User: The target is an HTH dtxR-type domain-containing protein from Coprobacillaceae.

Target sequence: MNHEPIKMHQSSEDYLEAILMITKEKGTCRSVDVANKLGFRKSSVSVAMAKLAAEGFIEKKDSGELFLTEKGLAISTDILERHEFFMNWLMDMGVEESVAYEDACCMEHAMSADSFRKIKEFVKGK

Starting nanobody, numbered sequentially along the chain: QVQLQESGGGLVQPGGSLRLSCAASGTGFLSDVMGWYRQAPGKERELVASIIFGRNIYYAESVEGRFTISRDNVKNTLYLQMNSLKPEDTAMYYCRDFLTKSWGQGTQVTVSS

This is the structural model for those sequences.
């Protein structure tokens, strides 16, 4: 474990990515959906959502629905791009879809933006 | 890379309506994560509305109830219907594709009597 501050950023990225993916799958997203997807207790997720809202990454409407702000969208869409890239790359190399999915989930948080950009350029022949 | 082109701006009186359009040009398509921004003179660019996967729709508090974002995937076009326009809605409006990170050139909306 070489970067403790990265784990805090990764946790925020996990929540924001989950909100985006749940929205894709179900059309709406509530805190209970996030808890179910990530396997966390509802109380822990509630605290995390309050922090993300206070930091300007999400809004929680009176209905209980979660929405990504501009800041939240920037981060979650960056992570989605990484997930799709690694997923496709692994599958192109012959990795089974379920394994590629799990590995892509781990890889998408593992590197700086500069490293990801360079990996993407190298793989695409740039 | 998607190139985005906005249209539909113009001069309108308070209380009026406009519909903005954003289309992809060339061979590109709008992604599933789109939004509208605006920038008034001397102010920072702000997110006005977003639509994610055609379903999850966000509006800034200042425009909620007056503006409606939508998209037509057949026409490959994003819309912003703006009703009950106010002078404070005066701004350059930009289309944003969050997945390709593309911006349009902008279309001016001016609300004045």
């Amino acid at each position: 474990m070489n970067h403790e501050p990265i784990k805090m950023h990764q946790s925020s990225e996990d929540y924001l990515e989950a909100i985006l993916m749940i929205t894709k799958e179900k059309g709406t997203c509530r805190s209970v959906d996030v808890a179910n997807k990530l396997g966390f207790r509802k109380s822990s997720v509630s605290v995390a959502m309050a922090k993300l809202a206070a930091e300007g990454f999400i809004e929680k409407k009176d209905s209980g629905e979660l929405f990504l702000t501009e800041k939240g969208l920037a981060i979650s869409t960056d992570i989605l791009e990484r997930h799709e890239f690694f997923m496709n790359w692994l599958m192109d190399m012959g990795v089974e879809e379920s394994v590629a999915y799990e590995d892509a989930c781990c890889m998408e948080h593992a590197m700086s933006a500069d490293s990801f950009r360079k990996i993407k350029e190298f793989v695409k022949g740039k | 890379q998607v190139q985005l082109q906005e249209s539909g701006g113009g001069l309108v009186q308070p209380g009026g309506s406009l519909r903005l359009s954003c289309a992809a040009s060339g061979t590109g398509f709008l992604s599933d994560v789109m939004g509208w921004y605006r920038q008034a003179p001397g102010k920072e660019r702000e997110l006005v509305a977003s639509i994610i996967f055609g379903r999850n729709i966000y509006y800034a508090e200042s425009v909620e109830g007056r503006f409606t974002i939508s998209r037509d995937n057949v026409k490959n076009t994003l819309y912003l219907q703006m009703n009950s326009l106010k002078p404070e809605d005066t701004a350059m409006y930009y289309c944003r594709d969050f997945l390709t990170k593309s911006w349009g050139q902008g279309t001016q909306v001016t609300v004045s009597s």

All outcomes here are predicted from computed models of the nanobody with its target, not measured.

What does F to Y at position 98, in the nanobody's CDR3, do?

Advisor: It is expected to hurt, so F98 stays. Neither the starting design nor this variant settles into a reliable pose, so contacts cannot say why.

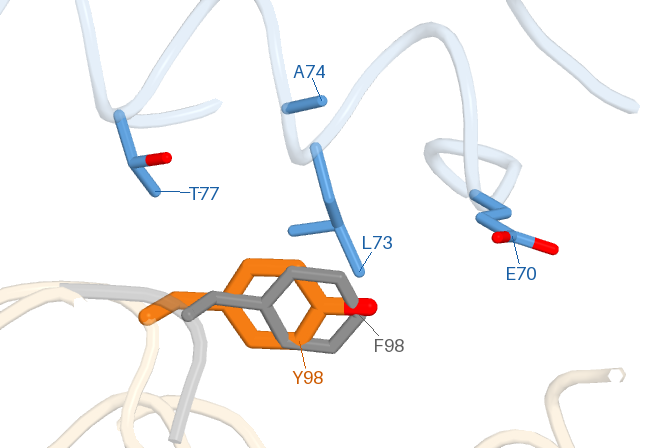
F to Y at position 98 near target E70, L73, A74 and T77, with the old side chain gray, the new one orange and target residues blue. These views use one predicted model apiece and draw its polar contacts as dashes; some don't hold up in repeat predictions, and the text doesn't count them.

User: And N to I at position 56, in CDR2?

Advisor: This is also expected to hurt. It replaces a polar amide with a branched hydrocarbon, but placement on the target is uncertain either way. The starting design remains the current lead.

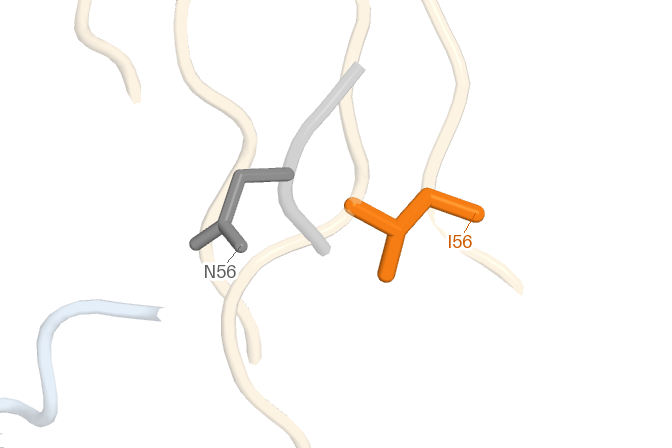
N to I at position 56, with the old binder laid onto the new pose and no target residue close enough to draw.

User: What about Y to R at position 58, also in CDR2?

Advisor: That mutation is expected to help, and the variant becomes the current lead. A credible pose emerges, with R58 forming a salt bridge to target E59 and lying against target F67, both on strands. Arginine probably suits this spot because it offers a positive charge, which tyrosine lacks, along with a long side chain for packing.

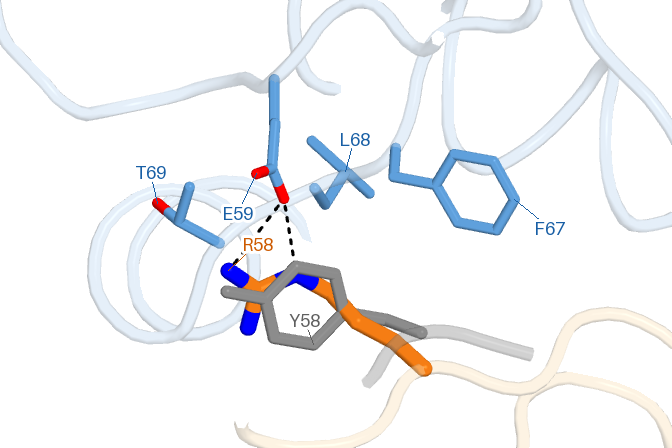
Y to R at position 58, with target E59, F67, L68 and T69.

User: How does R to P at position 55 fare?

Advisor: It is expected to hurt badly. In the current lead, R55 of CDR2 rests against G27 in a target loop, while the proline variant has no dependable pose. Proline removes that reach and restricts the backbone, so it may distort CDR2.

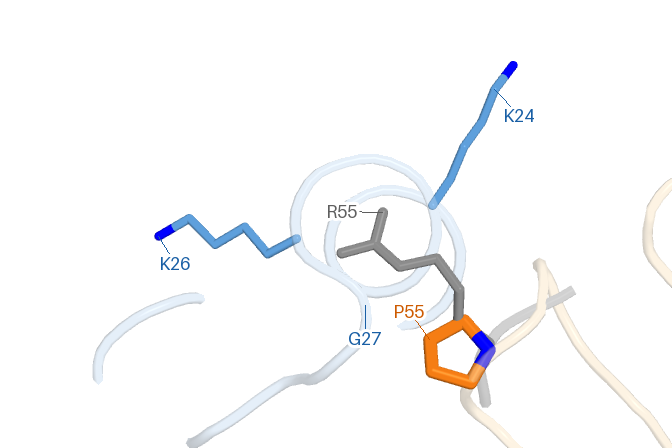
R to P at position 55, with target K24, K26 and G27.

User: What happens with F to L at position 98?

Advisor: The models expect it to hurt a great deal. In the current lead, F98 sits against L73 on a target helix, and its backbone hydrogen-bonds to target T77. With leucine, the pose becomes uncertain, suggesting that hydrophobic character alone cannot replace the ring's size and shape.

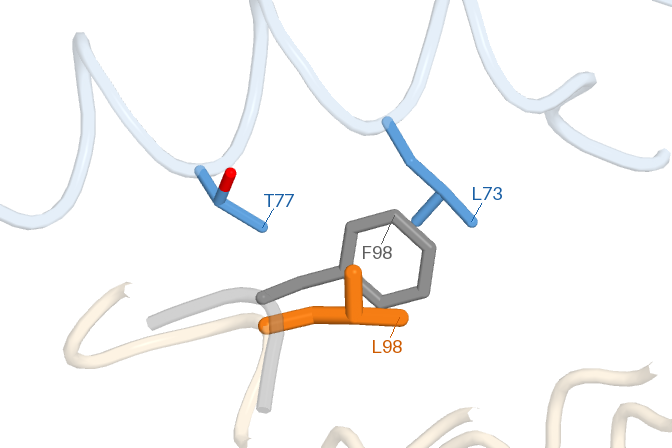
F to L at position 98, with target L73 and T77.

User: And F to Y at position 98, now with R58 present?

Advisor: This is expected to hurt severely. The well-defined pose is lost, and with it any evidence of F98's contacts with target L73 and T77. Tyrosine keeps the ring, so its added hydroxyl may be too bulky or polar here. Phenylalanine is retained.

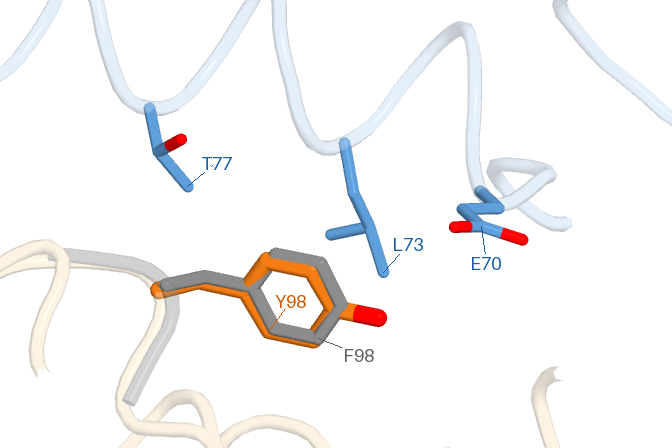
F to Y at position 98, with target E70, L73 and T77.

User: What about L to Y at the neighboring position 99?

Advisor: It is expected to make little difference. L99 leans on target T77, whereas tyrosine reaches target L80 and E81 and hydrogen-bonds to E84. The new contacts may simply offset the old one, and the current lead keeps leucine.

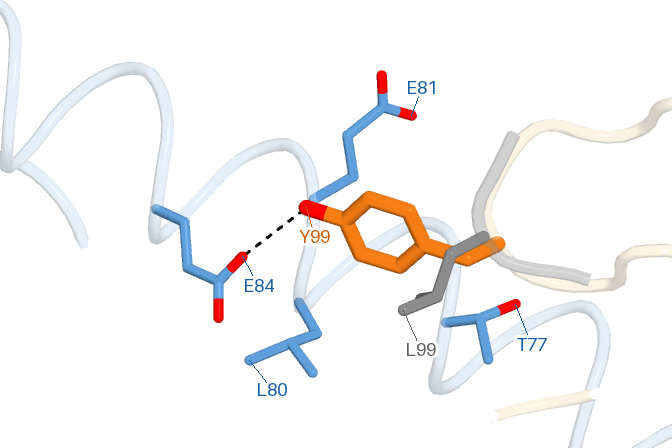
L to Y at position 99, with target T77, L80, E81 and E84.

User: What does F to W at position 53, in CDR2, do?

Advisor: Tryptophan is expected to help, and it joins R58 in the current lead. F53 lies against L20 and K24 on a target helix. W53 keeps those contacts, extends to target T23 and L80, and hydrogen-bonds to the backbone of L20. Nanobody I52 also gains contact with T23. The larger ring likely fills the site better, and its NH is a donor that phenylalanine lacks.

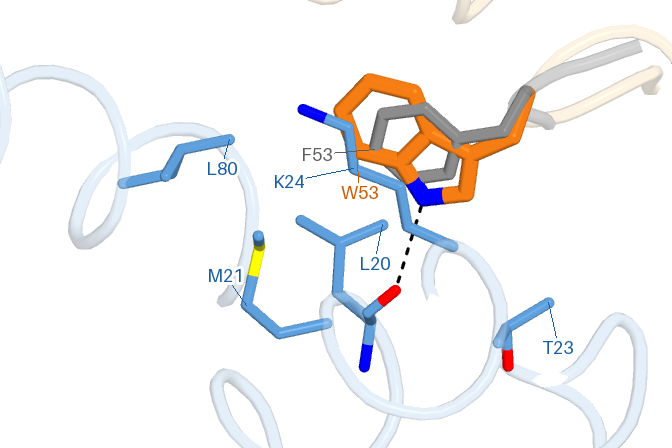
F to W at position 53, with target L20, M21, T23, K24 and L80.

User: And I to T at position 57?

Advisor: That is expected to hurt, so I57 stays. This CDR2 residue only grazes target F67, and threonine makes no consistent contact. Nanobody I52 also loses its packing on target T23, so the effect may be indirect, through a shift in the loop.

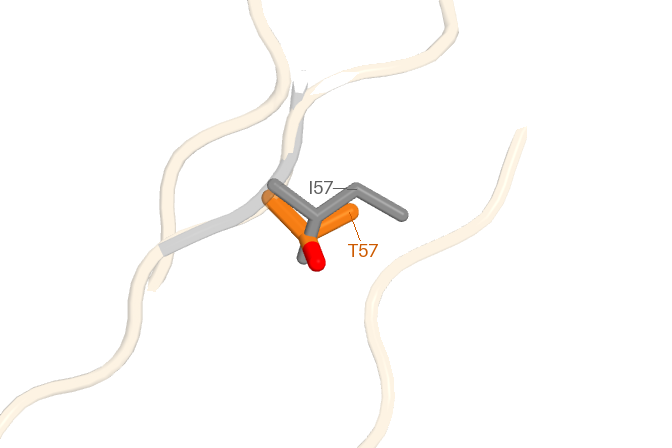
I to T at position 57, with no target residue close enough to draw.

User: How about K to Y at position 101, in CDR3?

Advisor: It is expected to hurt considerably. K101 forms salt bridges with D78 and E81, an acidic patch on a target helix. Neutral tyrosine cannot make these, which plausibly explains why the variant has no reliable pose.

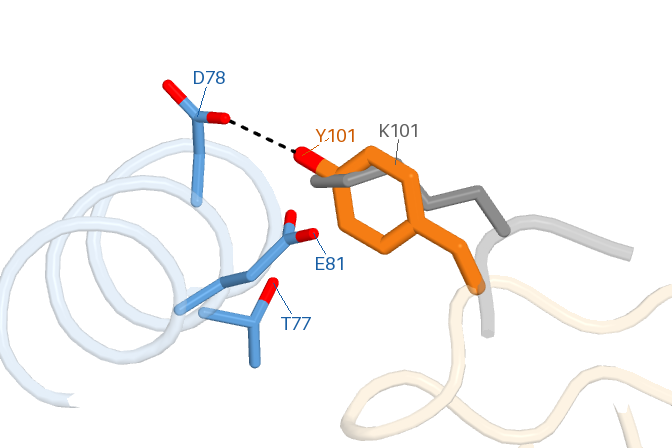
K to Y at position 101, with target T77, D78 and E81.

User: What comes of I to T at position 52?

Advisor: This mutation is expected to hurt greatly. I52 in CDR2 nestles against target T23 and L73, and with threonine the nanobody cannot be placed with confidence. A smaller, more polar side chain probably fills this largely hydrophobic spot poorly.

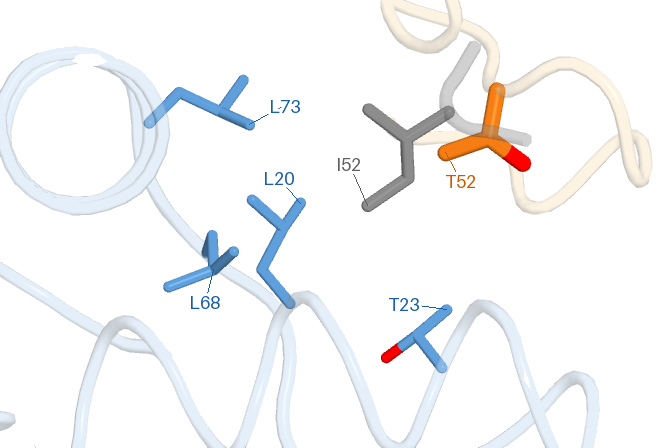
I to T at position 52, with the variant laid onto the earlier design's pose beside target L20, T23, L68 and L73.

User: And K to G at position 101?

Advisor: Glycine is expected to hurt badly as well. It has no side chain to pair with target D78 and E81, and the pose is again uncertain. Since both a bulky and a tiny neutral residue fare poorly, the missing positive charge is the likely common cause.

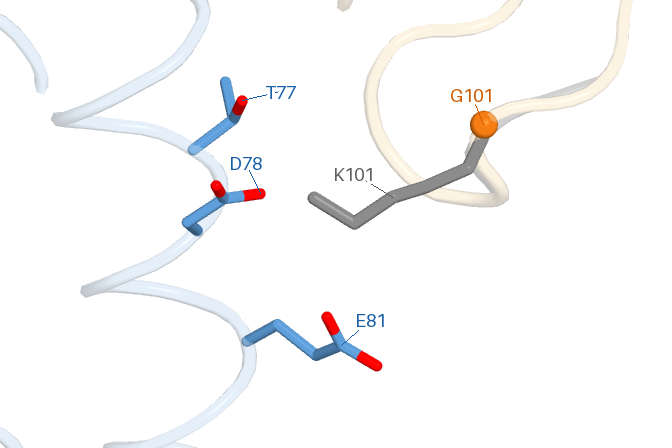
K to G at position 101, with the variant laid onto the earlier design's pose beside target T77, D78 and E81.

User: What about N to Q at position 56?

Advisor: It is expected to help substantially, so the current lead now carries W53, Q56 and R58. N56 touches target T23 and F67 and hydrogen-bonds to E65. Q56 keeps the packing but instead hydrogen-bonds to the backbone of target L66 and L68. Its extra methylene seems to bring the amide within reach of the strand's edge. Isoleucine, in the earlier variant, has no side-chain group for such bonds.

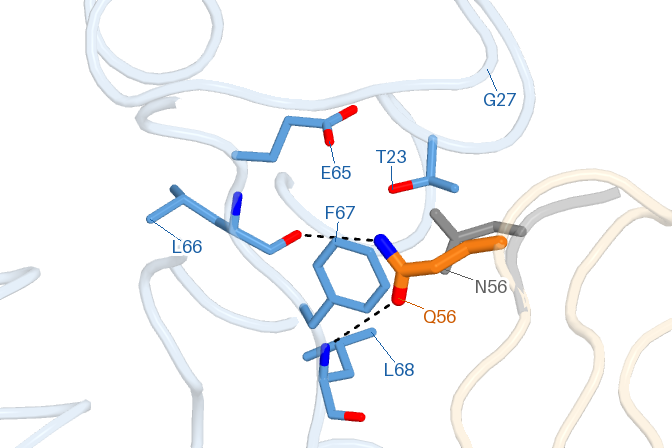
N to Q at position 56, with target T23, G27, E65, L66, F67 and L68.

User: How does I to L at position 52 do?

Advisor: It is expected to hurt, and isoleucine is kept. Leucine still touches target T23 and L73, but neighboring W53 loses its hydrogen bond to target L20 and its packing on T23 and L80. Nanobody R55 gains a hydrogen bond to the backbone of target K24, apparently too little to compensate. Isoleucine's branching may help hold the tryptophan in place.

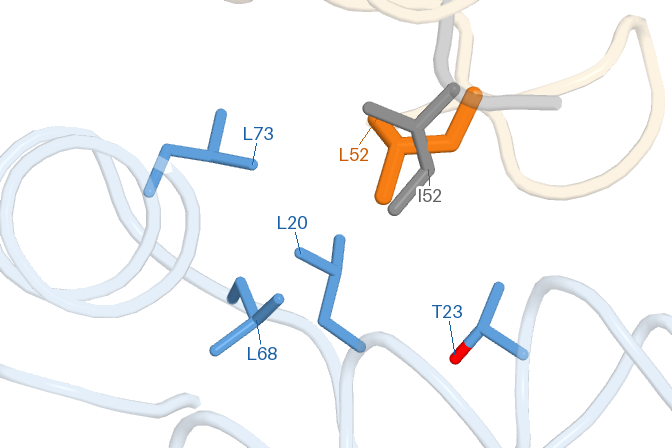
I to L at position 52, with target L20, T23, L68 and L73.

User: And I to T at position 52, now alongside Q56?

Advisor: Once more it is expected to hurt severely. Isoleucine's packing on target T23 and L73 gives way to an uncertain pose, even with Q56 present. This position appears to need both hydrophobic bulk and a particular shape.

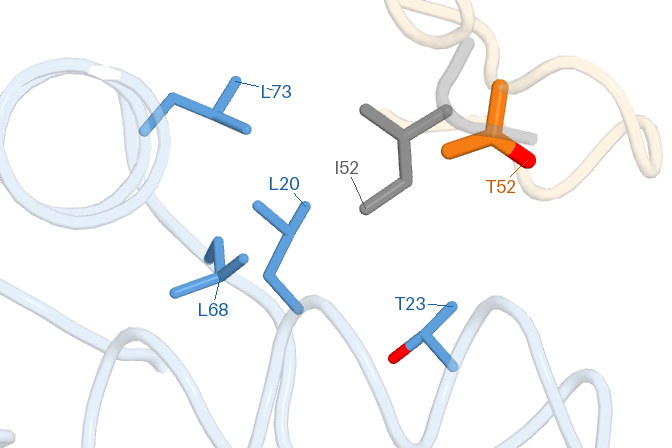
I to T at position 52, with the variant laid onto the earlier design's pose beside target L20, T23, L68 and L73.

User: What about I to T at position 57, alongside Q56?

Advisor: Here it is expected to neither help nor hurt much, and the current lead stands. Both side chains just brush target F67, while Q56 trades its hydrogen bond to the target's L68 backbone for one to E65. The earlier penalty does not recur, so the effect seems to depend on the surrounding loop.

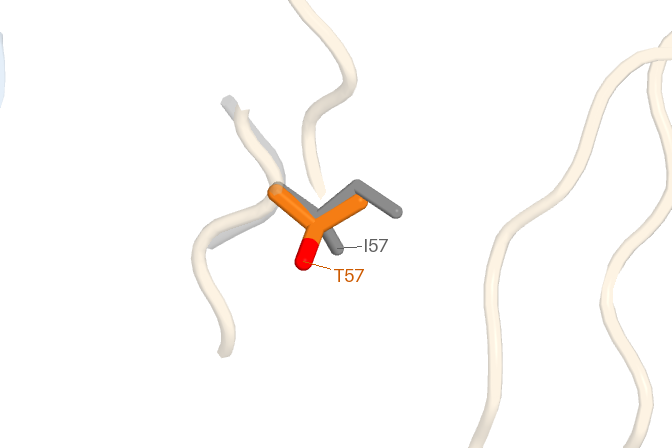
I to T at position 57, with no target residue close enough to draw.

User: Which design comes out best?

Advisor: The one combining Y to R at position 58, F to W at position 53 and N to Q at position 56. It has a confidently modeled interface and is predicted to bind far better than the starting design.

Its sequence is: QVQLQESGGGLVQPGGSLRLSCAASGTGFLSDVMGWYRQAPGKERELVASIIWGRQIRYAESVEGRFTISRDNVKNTLYLQMNSLKPEDTAMYYCRDFLTKSWGQGTQVTVSS

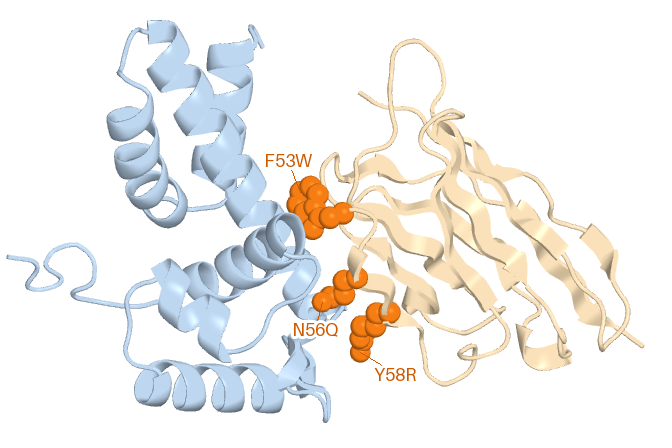
The whole final complex, with the target pale blue, the nanobody pale orange and side chains that differ from the start as orange spheres.

User: What does this target want from a binder?

Advisor: In CDR2, the predictions favor isoleucine at 52 against target T23 and L73, and tryptophan at 53 for broad packing and a hydrogen bond to the target's L20 backbone. They favor glutamine at 56, whose amide reaches the target's strand backbone, and positively charged arginine at 58 beside target E59 and F67.

In CDR3, they favor phenylalanine at 98 against target L73 and positively charged lysine at 101 facing target D78 and E81. Framework Y37 and L47 also touch target E70, though no variant tests them. Position 99 accepts leucine or tyrosine, and 57 tolerates threonine once Q56 is present.

The predictions argue against proline at 55, isoleucine at 56 and neutral replacements at 101. They also disfavor seemingly conservative swaps where shape appears to matter: leucine or threonine at 52, and leucine or tyrosine at 98.